Shaping a Minibinder Against an AbiJ-NTD4 Domain Protein

Our target is an AbiJ-NTD4 domain-containing protein from an unclassified Bradyrhizobium: MAEDMEQRKRLSFEQAEGIEPLPAQLQLREISPKLRAALWHLVHGHLIRARQHAEYSHDYIGKPWSTILKDEYVDRQHGMVDDFDDTAKNLIAQVRDIFERQNYTAIFGWLEFVIKHPSCPPNFAGEVEGTLRLCQAAYRVVDKKVICPIGSETEHATIVRAFADLASTQFNGARAHLRNASSHLTAGKC

We start from this 66-residue minibinder: SMSPEELEQFIEILRSFVDYGNEHGLPIDEASRRFLAETGVQLTESMRLGFKYFKRYLEDVQAEQQ

The site on the target combines a helix bearing Ile159, Phe163 and Leu166, a strand region from Val142 to Pro149, and a loop carrying Phe171, with Glu112 and Lys116 nearby. Residues numbered above 100 belong to the target, and the others to the binder unless stated. Nobody has measured binding here; every structure and effect comes from a predictive model. Each step is compared with the current lead, initially the starting design.

We begin with leucine 26 to tyrosine and tyrosine 53 to leucine. Leu26, in a loop, grazes Phe171, while Tyr53, on the third helix, lies along Val146 through Pro149. Predicted affinity falls sharply, and no reliable binding arrangement emerges. Losing a broad ring against the strand may be costly, though either substitution could be responsible.

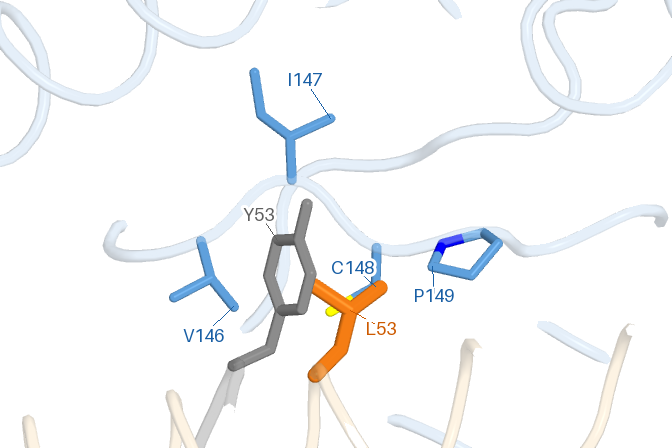
Tyrosine 53 to leucine beside target Val146 through Pro149, with old side chains gray, new ones orange and target residues blue. Only one of the repeated predictions is pictured each time, with dashes for its possible hydrogen bonds; only those that persist from model to model count as bonds in the text.

Next come leucine 26 to isoleucine and alanine 31 to asparagine. Leu26 brushes Phe171, and Ala31, on the second helix, rests against it. The design ranks far worse and cannot be placed with confidence. A polar amide may suit that ring poorly, or isoleucine's branching may disturb the loop.

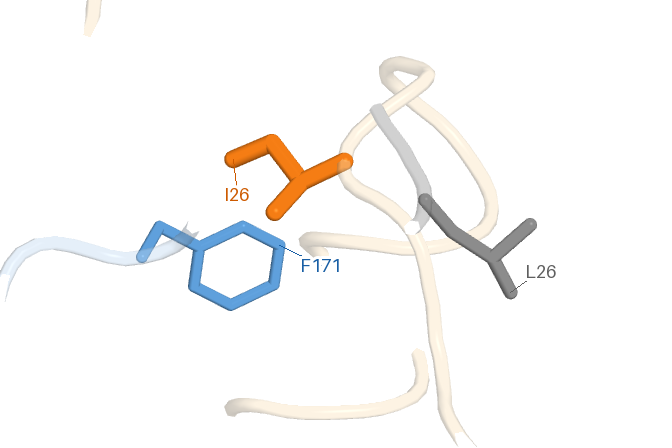
Leucine 26 to isoleucine near target Phe171, with the variant overlaid on the earlier pose.

On the third helix, we change leucine 49 to valine and glycine 50 to phenylalanine. Leu49 contacts the target's Leu28 and Pro149; Gly50 only skims Phe163. Predicted affinity is lower. Phe50 reaches Pro149, Ile150 and Ile159, but Val49 keeps little contact and Phe10 loses Ile159. The rigid new ring may be displacing a neighbor.

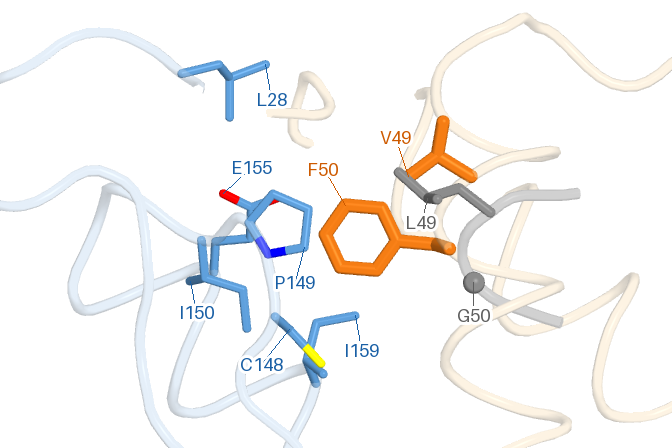
Glycine 50 to phenylalanine and leucine 49 to valine, near target Leu28, Pro149, Ile150 and Ile159.

On the first helix, we try arginine 15 to lysine and glutamate 23 to aspartate. Arg15 leans on Leu166, and Glu23 has no consistent partner. This pair ranks worse. Lys15 retains Leu166, Asp23 just reaches Arg175 and Arg179, and Phe10 picks up Phe163, so the contacts offer no clear explanation.

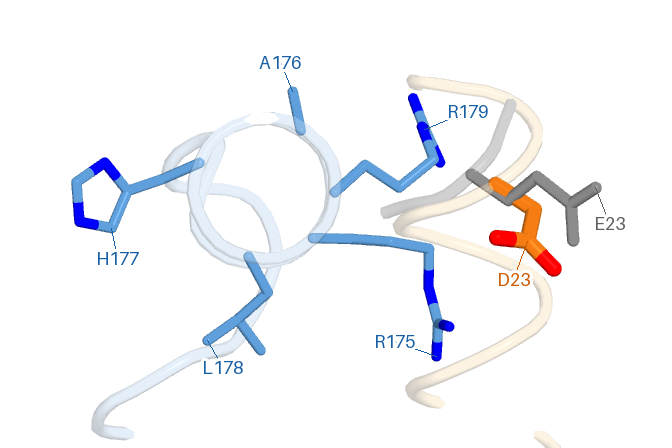
Glutamate 23 to aspartate, with target Arg175 through Arg179.

Now take valine 18 to isoleucine and tyrosine 20 to valine, on the same helix. Val18 meets Phe171, whereas Tyr20 makes no lasting target contact. Predicted affinity is essentially unchanged, and we keep the current lead. The binder shifts, Ile18 meets Gln170 instead, and Asn22 hydrogen-bonds to the backbone of Phe171. Gains and losses perhaps cancel.

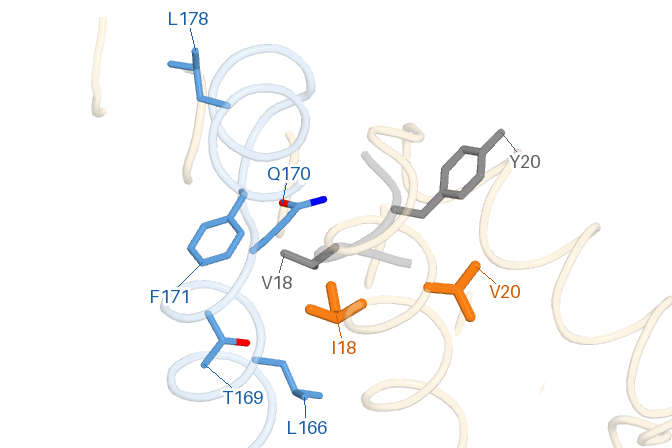
Valine 18 to isoleucine and tyrosine 20 to valine, with target Leu166, Gln170 and Phe171.

Further along that helix are asparagine 22 to aspartate and histidine 24 to arginine. Asn22 sits against Phe171; His24 has no regular partner. Predicted affinity falls. Yet Asp22 forms a salt bridge with Arg175 and hydrogen bonds to the backbone of Asn172 through Ala174, while Arg24 stays unengaged. Stripping water from a charged group may cost more than those bonds repay.

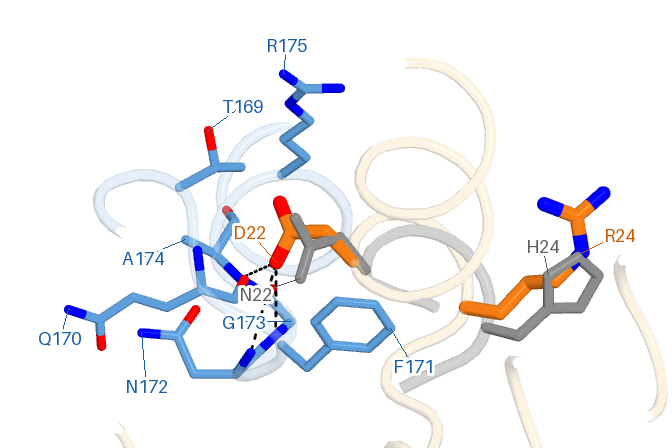
Asparagine 22 to aspartate and histidine 24 to arginine, with target Thr169 through Arg175.

Back on the third helix, we make leucine 49 to glutamine and aspartate 60 to serine. Leu49 touches the target's Leu28 and Pro149, and Asp60 forms a salt bridge with Lys116. Predicted affinity rises, and both substitutions enter the current lead. Gln49 has no stable contact, Ser60 settles against Lys145, and Tyr53 loses Val146. These contacts do not explain the gain, though the old salt bridge appears dispensable.

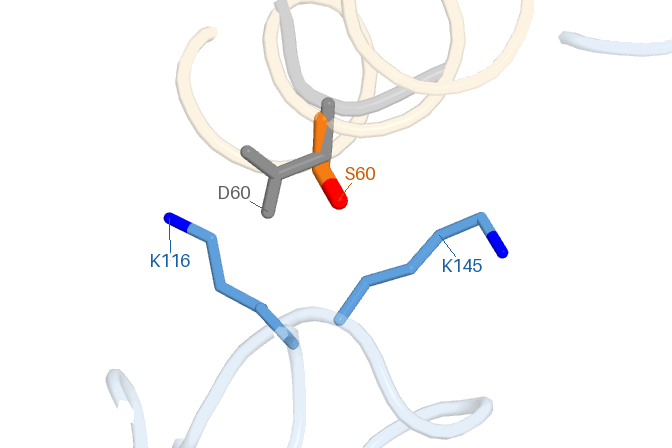
Aspartate 60 to serine near target Lys116 and Lys145, with the old binder overlaid on the new pose.

From there, we try leucine 7 to methionine and proline 27 to lysine. Leu7, on the first helix, nestles against Glu155, Thr158 and Ile159; Pro27, in the loop, grazes Phe171 and Gly173. The result ranks worse. Met7 keeps the same partners and Lys27 still brushes Phe171, leaving the cause unclear.

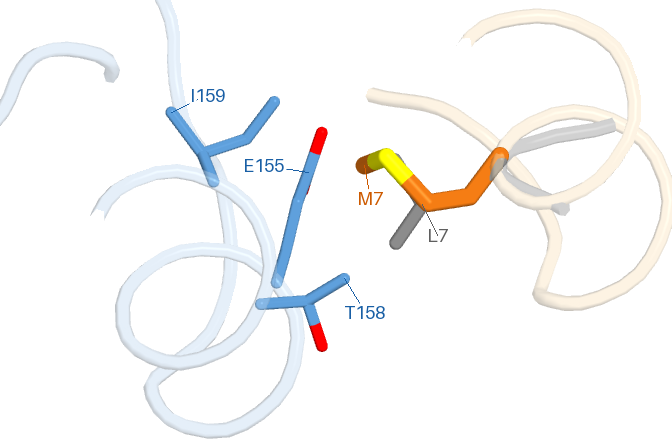
Leucine 7 to methionine, against target Glu155, Thr158 and Ile159.

Consider tyrosine 53 to phenylalanine with phenylalanine 54 to leucine. Tyr53 covers Ile147 through Pro149, and Phe54 presses on Phe163 and Leu166. Predicted affinity is much lower, with no dependable pose. Both substitutions look conservative, but the lost hydroxyl at 53 or the lost ring at 54 may matter for a close fit.

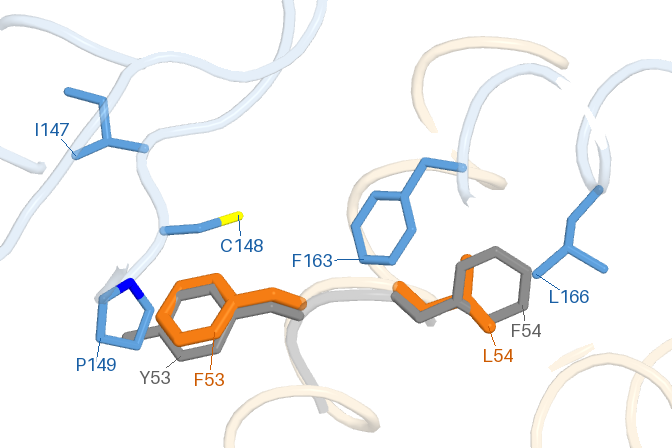
Tyrosine 53 to phenylalanine and phenylalanine 54 to leucine, with target Ile147 through Pro149, Phe163 and Leu166.

The next step pairs glycine 25 to threonine with tyrosine 57 to threonine. Gly25, in the loop, lightly touches Gly173 and Ala176. Tyr57, on the third helix, fits among Val142, Asp143, Lys145, Val146, Phe163 and Ala167, hydrogen-bonding to Asp143. The variant ranks far worse, and its placement is uncertain. Threonine is probably too short for that pocket, and the loop may also need glycine's flexibility.

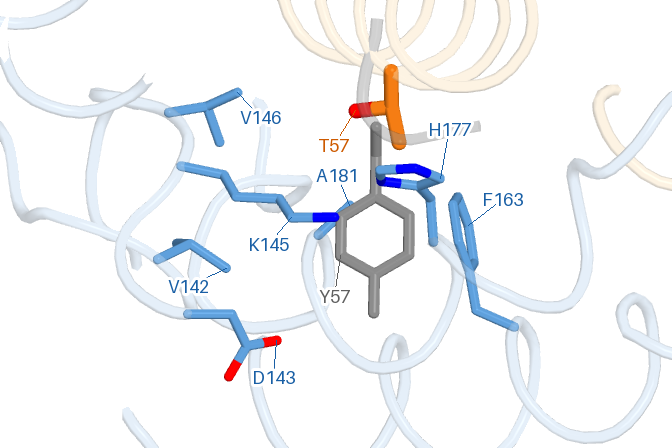
Tyrosine 57 to threonine, with target Val142, Asp143, Lys145, Val146 and Phe163.

Then we combine tyrosine 53 to valine and tyrosine 57 to histidine, replacing the rings on the Ile147 stretch and beside Asp143. Predicted affinity falls steeply. His57 preserves the hydrogen bond to Asp143 but loses Val142 and Ala167, while Val53 trades Ile147 and Pro149 for Val146 and Phe163. Keeping that bond is apparently not enough when both side chains shrink.

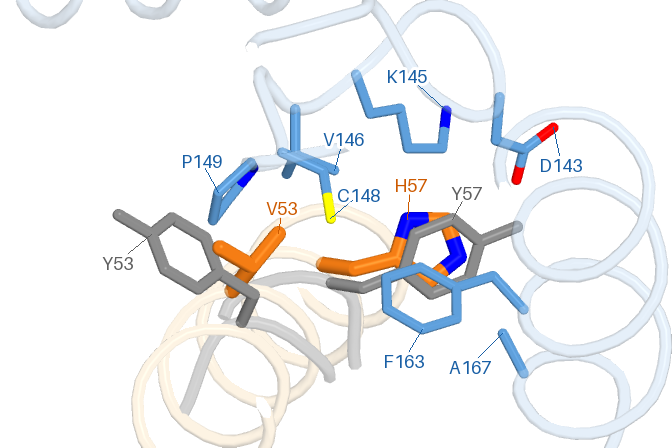
Tyrosine 57 to histidine and tyrosine 53 to valine, with target Asp143, Val146, Pro149, Phe163 and Ala167.

We turn to leucine 7 to isoleucine and asparagine 22 to serine. Leu7 rests on Glu155, Thr158 and Ile159, and Asn22 now only skirts Thr169 through Asn172. Predicted affinity is far lower, and no convincing pose appears. Both ends of the first helix may be sensitive to side-chain shape, but we cannot separate the effects.

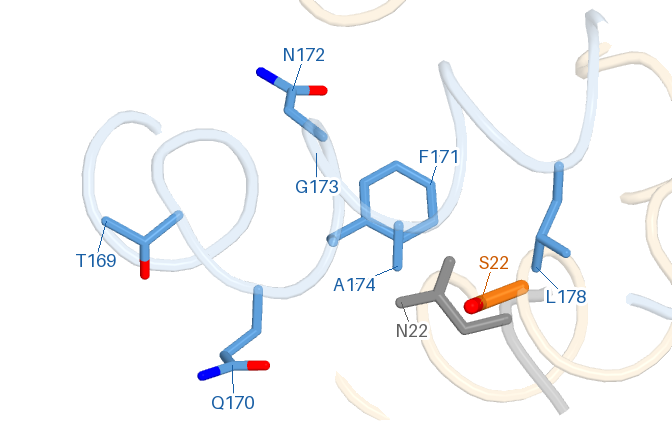
Asparagine 22 to serine, beside target Thr169 through Ala174.

Also on the first helix are proline 4 to glutamate and leucine 14 to aspartate. Pro4 has no persistent contact, while Leu14 lies against Phe163 and Leu166. This design ranks much worse. The binder adopts a different pose, with Asp14 hydrogen-bonded to His177 and Glu4 unengaged. A charge is likely unwelcome on the hydrophobic patch that leucine covers.

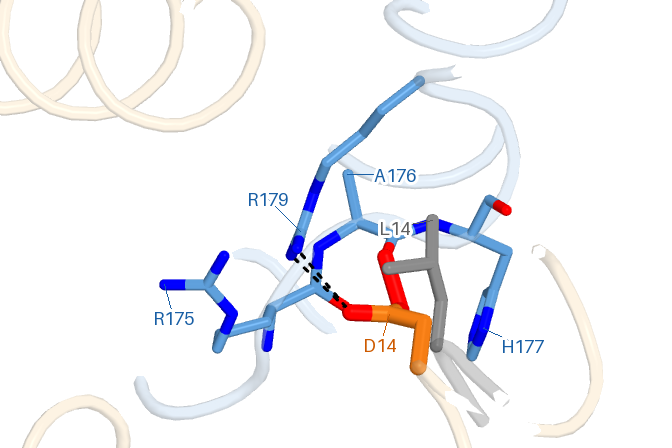
Leucine 14 to aspartate near target His177, with the old binder overlaid on the new pose.

Now we make serine 1 to phenylalanine and tyrosine 57 to isoleucine. Ser1, at the chain's tip, skims Gly151 and Glu155; Tyr57 occupies its pocket by Asp143. Predicted affinity falls heavily, without a trustworthy pose. Isoleucine offers neither ring nor hydroxyl, a plausible cause, though Phe1 may contribute.

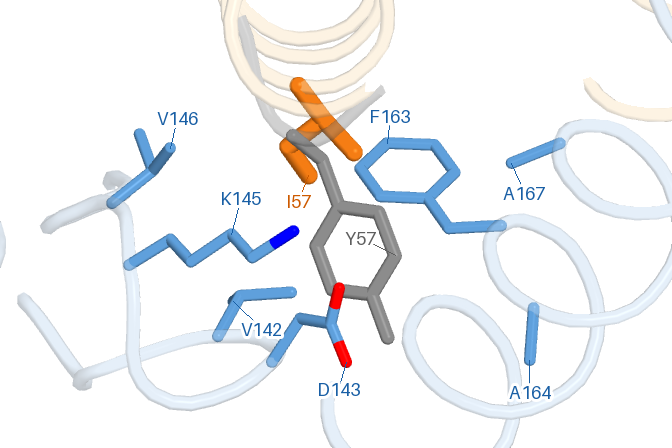
Tyrosine 57 to isoleucine, with target Val142, Asp143, Val146, Phe163 and Ala167.

Another step brings proline 27 to glutamate and glutamine 62 to leucine. Pro27 brushes Phe171 and Gly173, and Gln62, on the third helix, hydrogen-bonds to the backbone of Phe171. The design ranks about the same, so the current lead stays. Glu27 finds no regular partner, Leu62 meets Arg175, and Ala31 loses Phe171. These peripheral exchanges seem to balance.

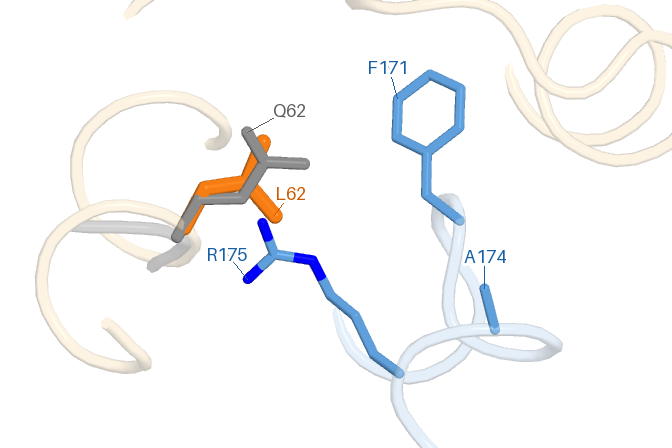
Glutamine 62 to leucine, with target Phe171, Ala174 and Arg175.

Take leucine 26 to valine with phenylalanine 54 to tyrosine. Leu26 grazes Phe171 and Gly173, and Phe54 sits on Phe163 and Leu166. Predicted affinity is far lower. The pose shifts, neither new residue holds a contact, and Phe17, Ile28 and Ala31 all lose Phe171. The hydroxyl may not fit the nonpolar patch, or Leu26 may be needed to support the loop.

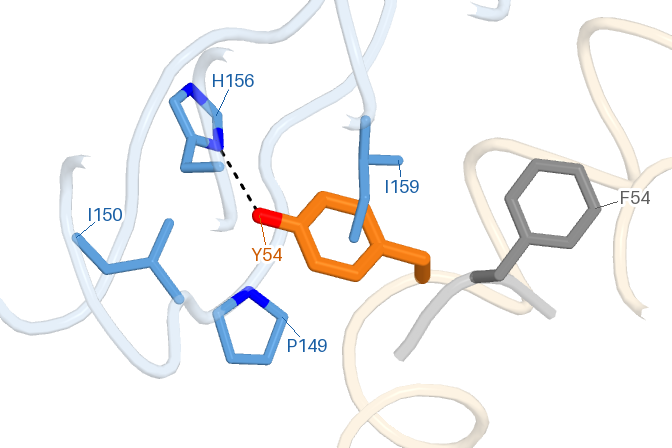
Phenylalanine 54 to tyrosine, with target Pro149, Ile150, His156 and Ile159 and the old binder overlaid on the new pose.

We also test proline 27 to glutamate with glycine 50 to methionine. Pro27 lightly contacts Phe171 and Gly173, and Gly50 scarcely reaches Phe163. Predicted affinity rises, and both substitutions join the current lead. Met50 fits against Cys148, Pro149, Ile150 and Phe163, Gln49 gains Pro149, and Glu27 just brushes Phe171. Flexible methionine may fill this space more comfortably than phenylalanine. Since Glu27 also appears in a neutral step, Met50 is the likelier contributor, though it is never tested alone.

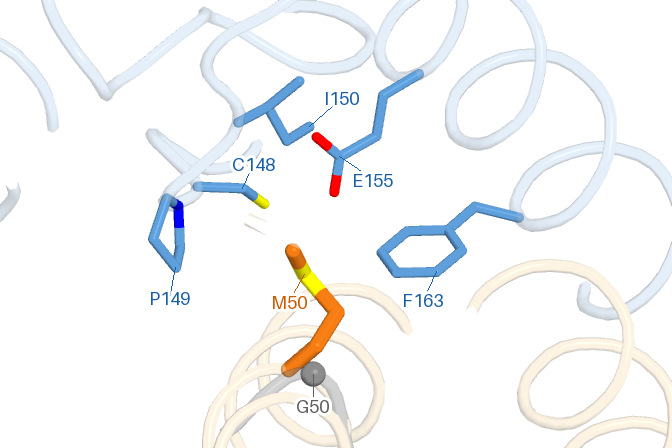
Glycine 50 to methionine, with target Cys148, Pro149, Ile150 and Phe163.

That design is the best overall. It carries Glu27, Gln49, Met50 and Ser60, ranks far better than the start, and has a confidently predicted interface: SMSPEELEQFIEILRSFVDYGNEHGLEIDEASRRFLAETGVQLTESMRQMFKYFKRYLESVQAEQQ

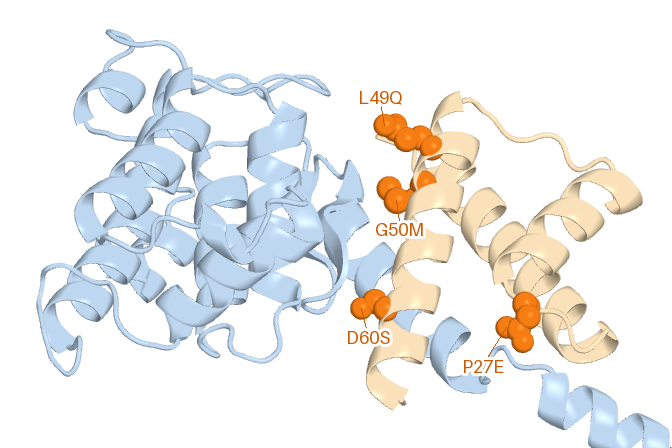
The final complex, with the target pale blue, the binder pale orange and side chains that differ from the start as orange spheres.

So what does this target want? The predictions favor a hydrophobic center, with Leu14 and Phe54 on Phe163 and Leu166, Tyr53 along the strand, and Tyr57 filling its pocket while hydrogen-bonding to Asp143. They favor a flexible nonpolar side chain at 50, leucine at 7 against Ile159, and nonpolar Phe17, Ile28, Ala31 and Leu58 around Phe171. At the rim, polar residues suit 49 and 60, while Arg56 and Glu64 pair with Glu112 and Lys145.

They disfavor a charge at 14, smaller residues at 53, 54 or 57, a hydroxyl at 54, and replacing Leu26 or Asn22. Because substitutions always come in pairs, these position-by-position preferences remain inferences. Extra salt bridges and hydrogen bonds do not reliably raise predicted affinity; close nonpolar fit appears to be the better guide.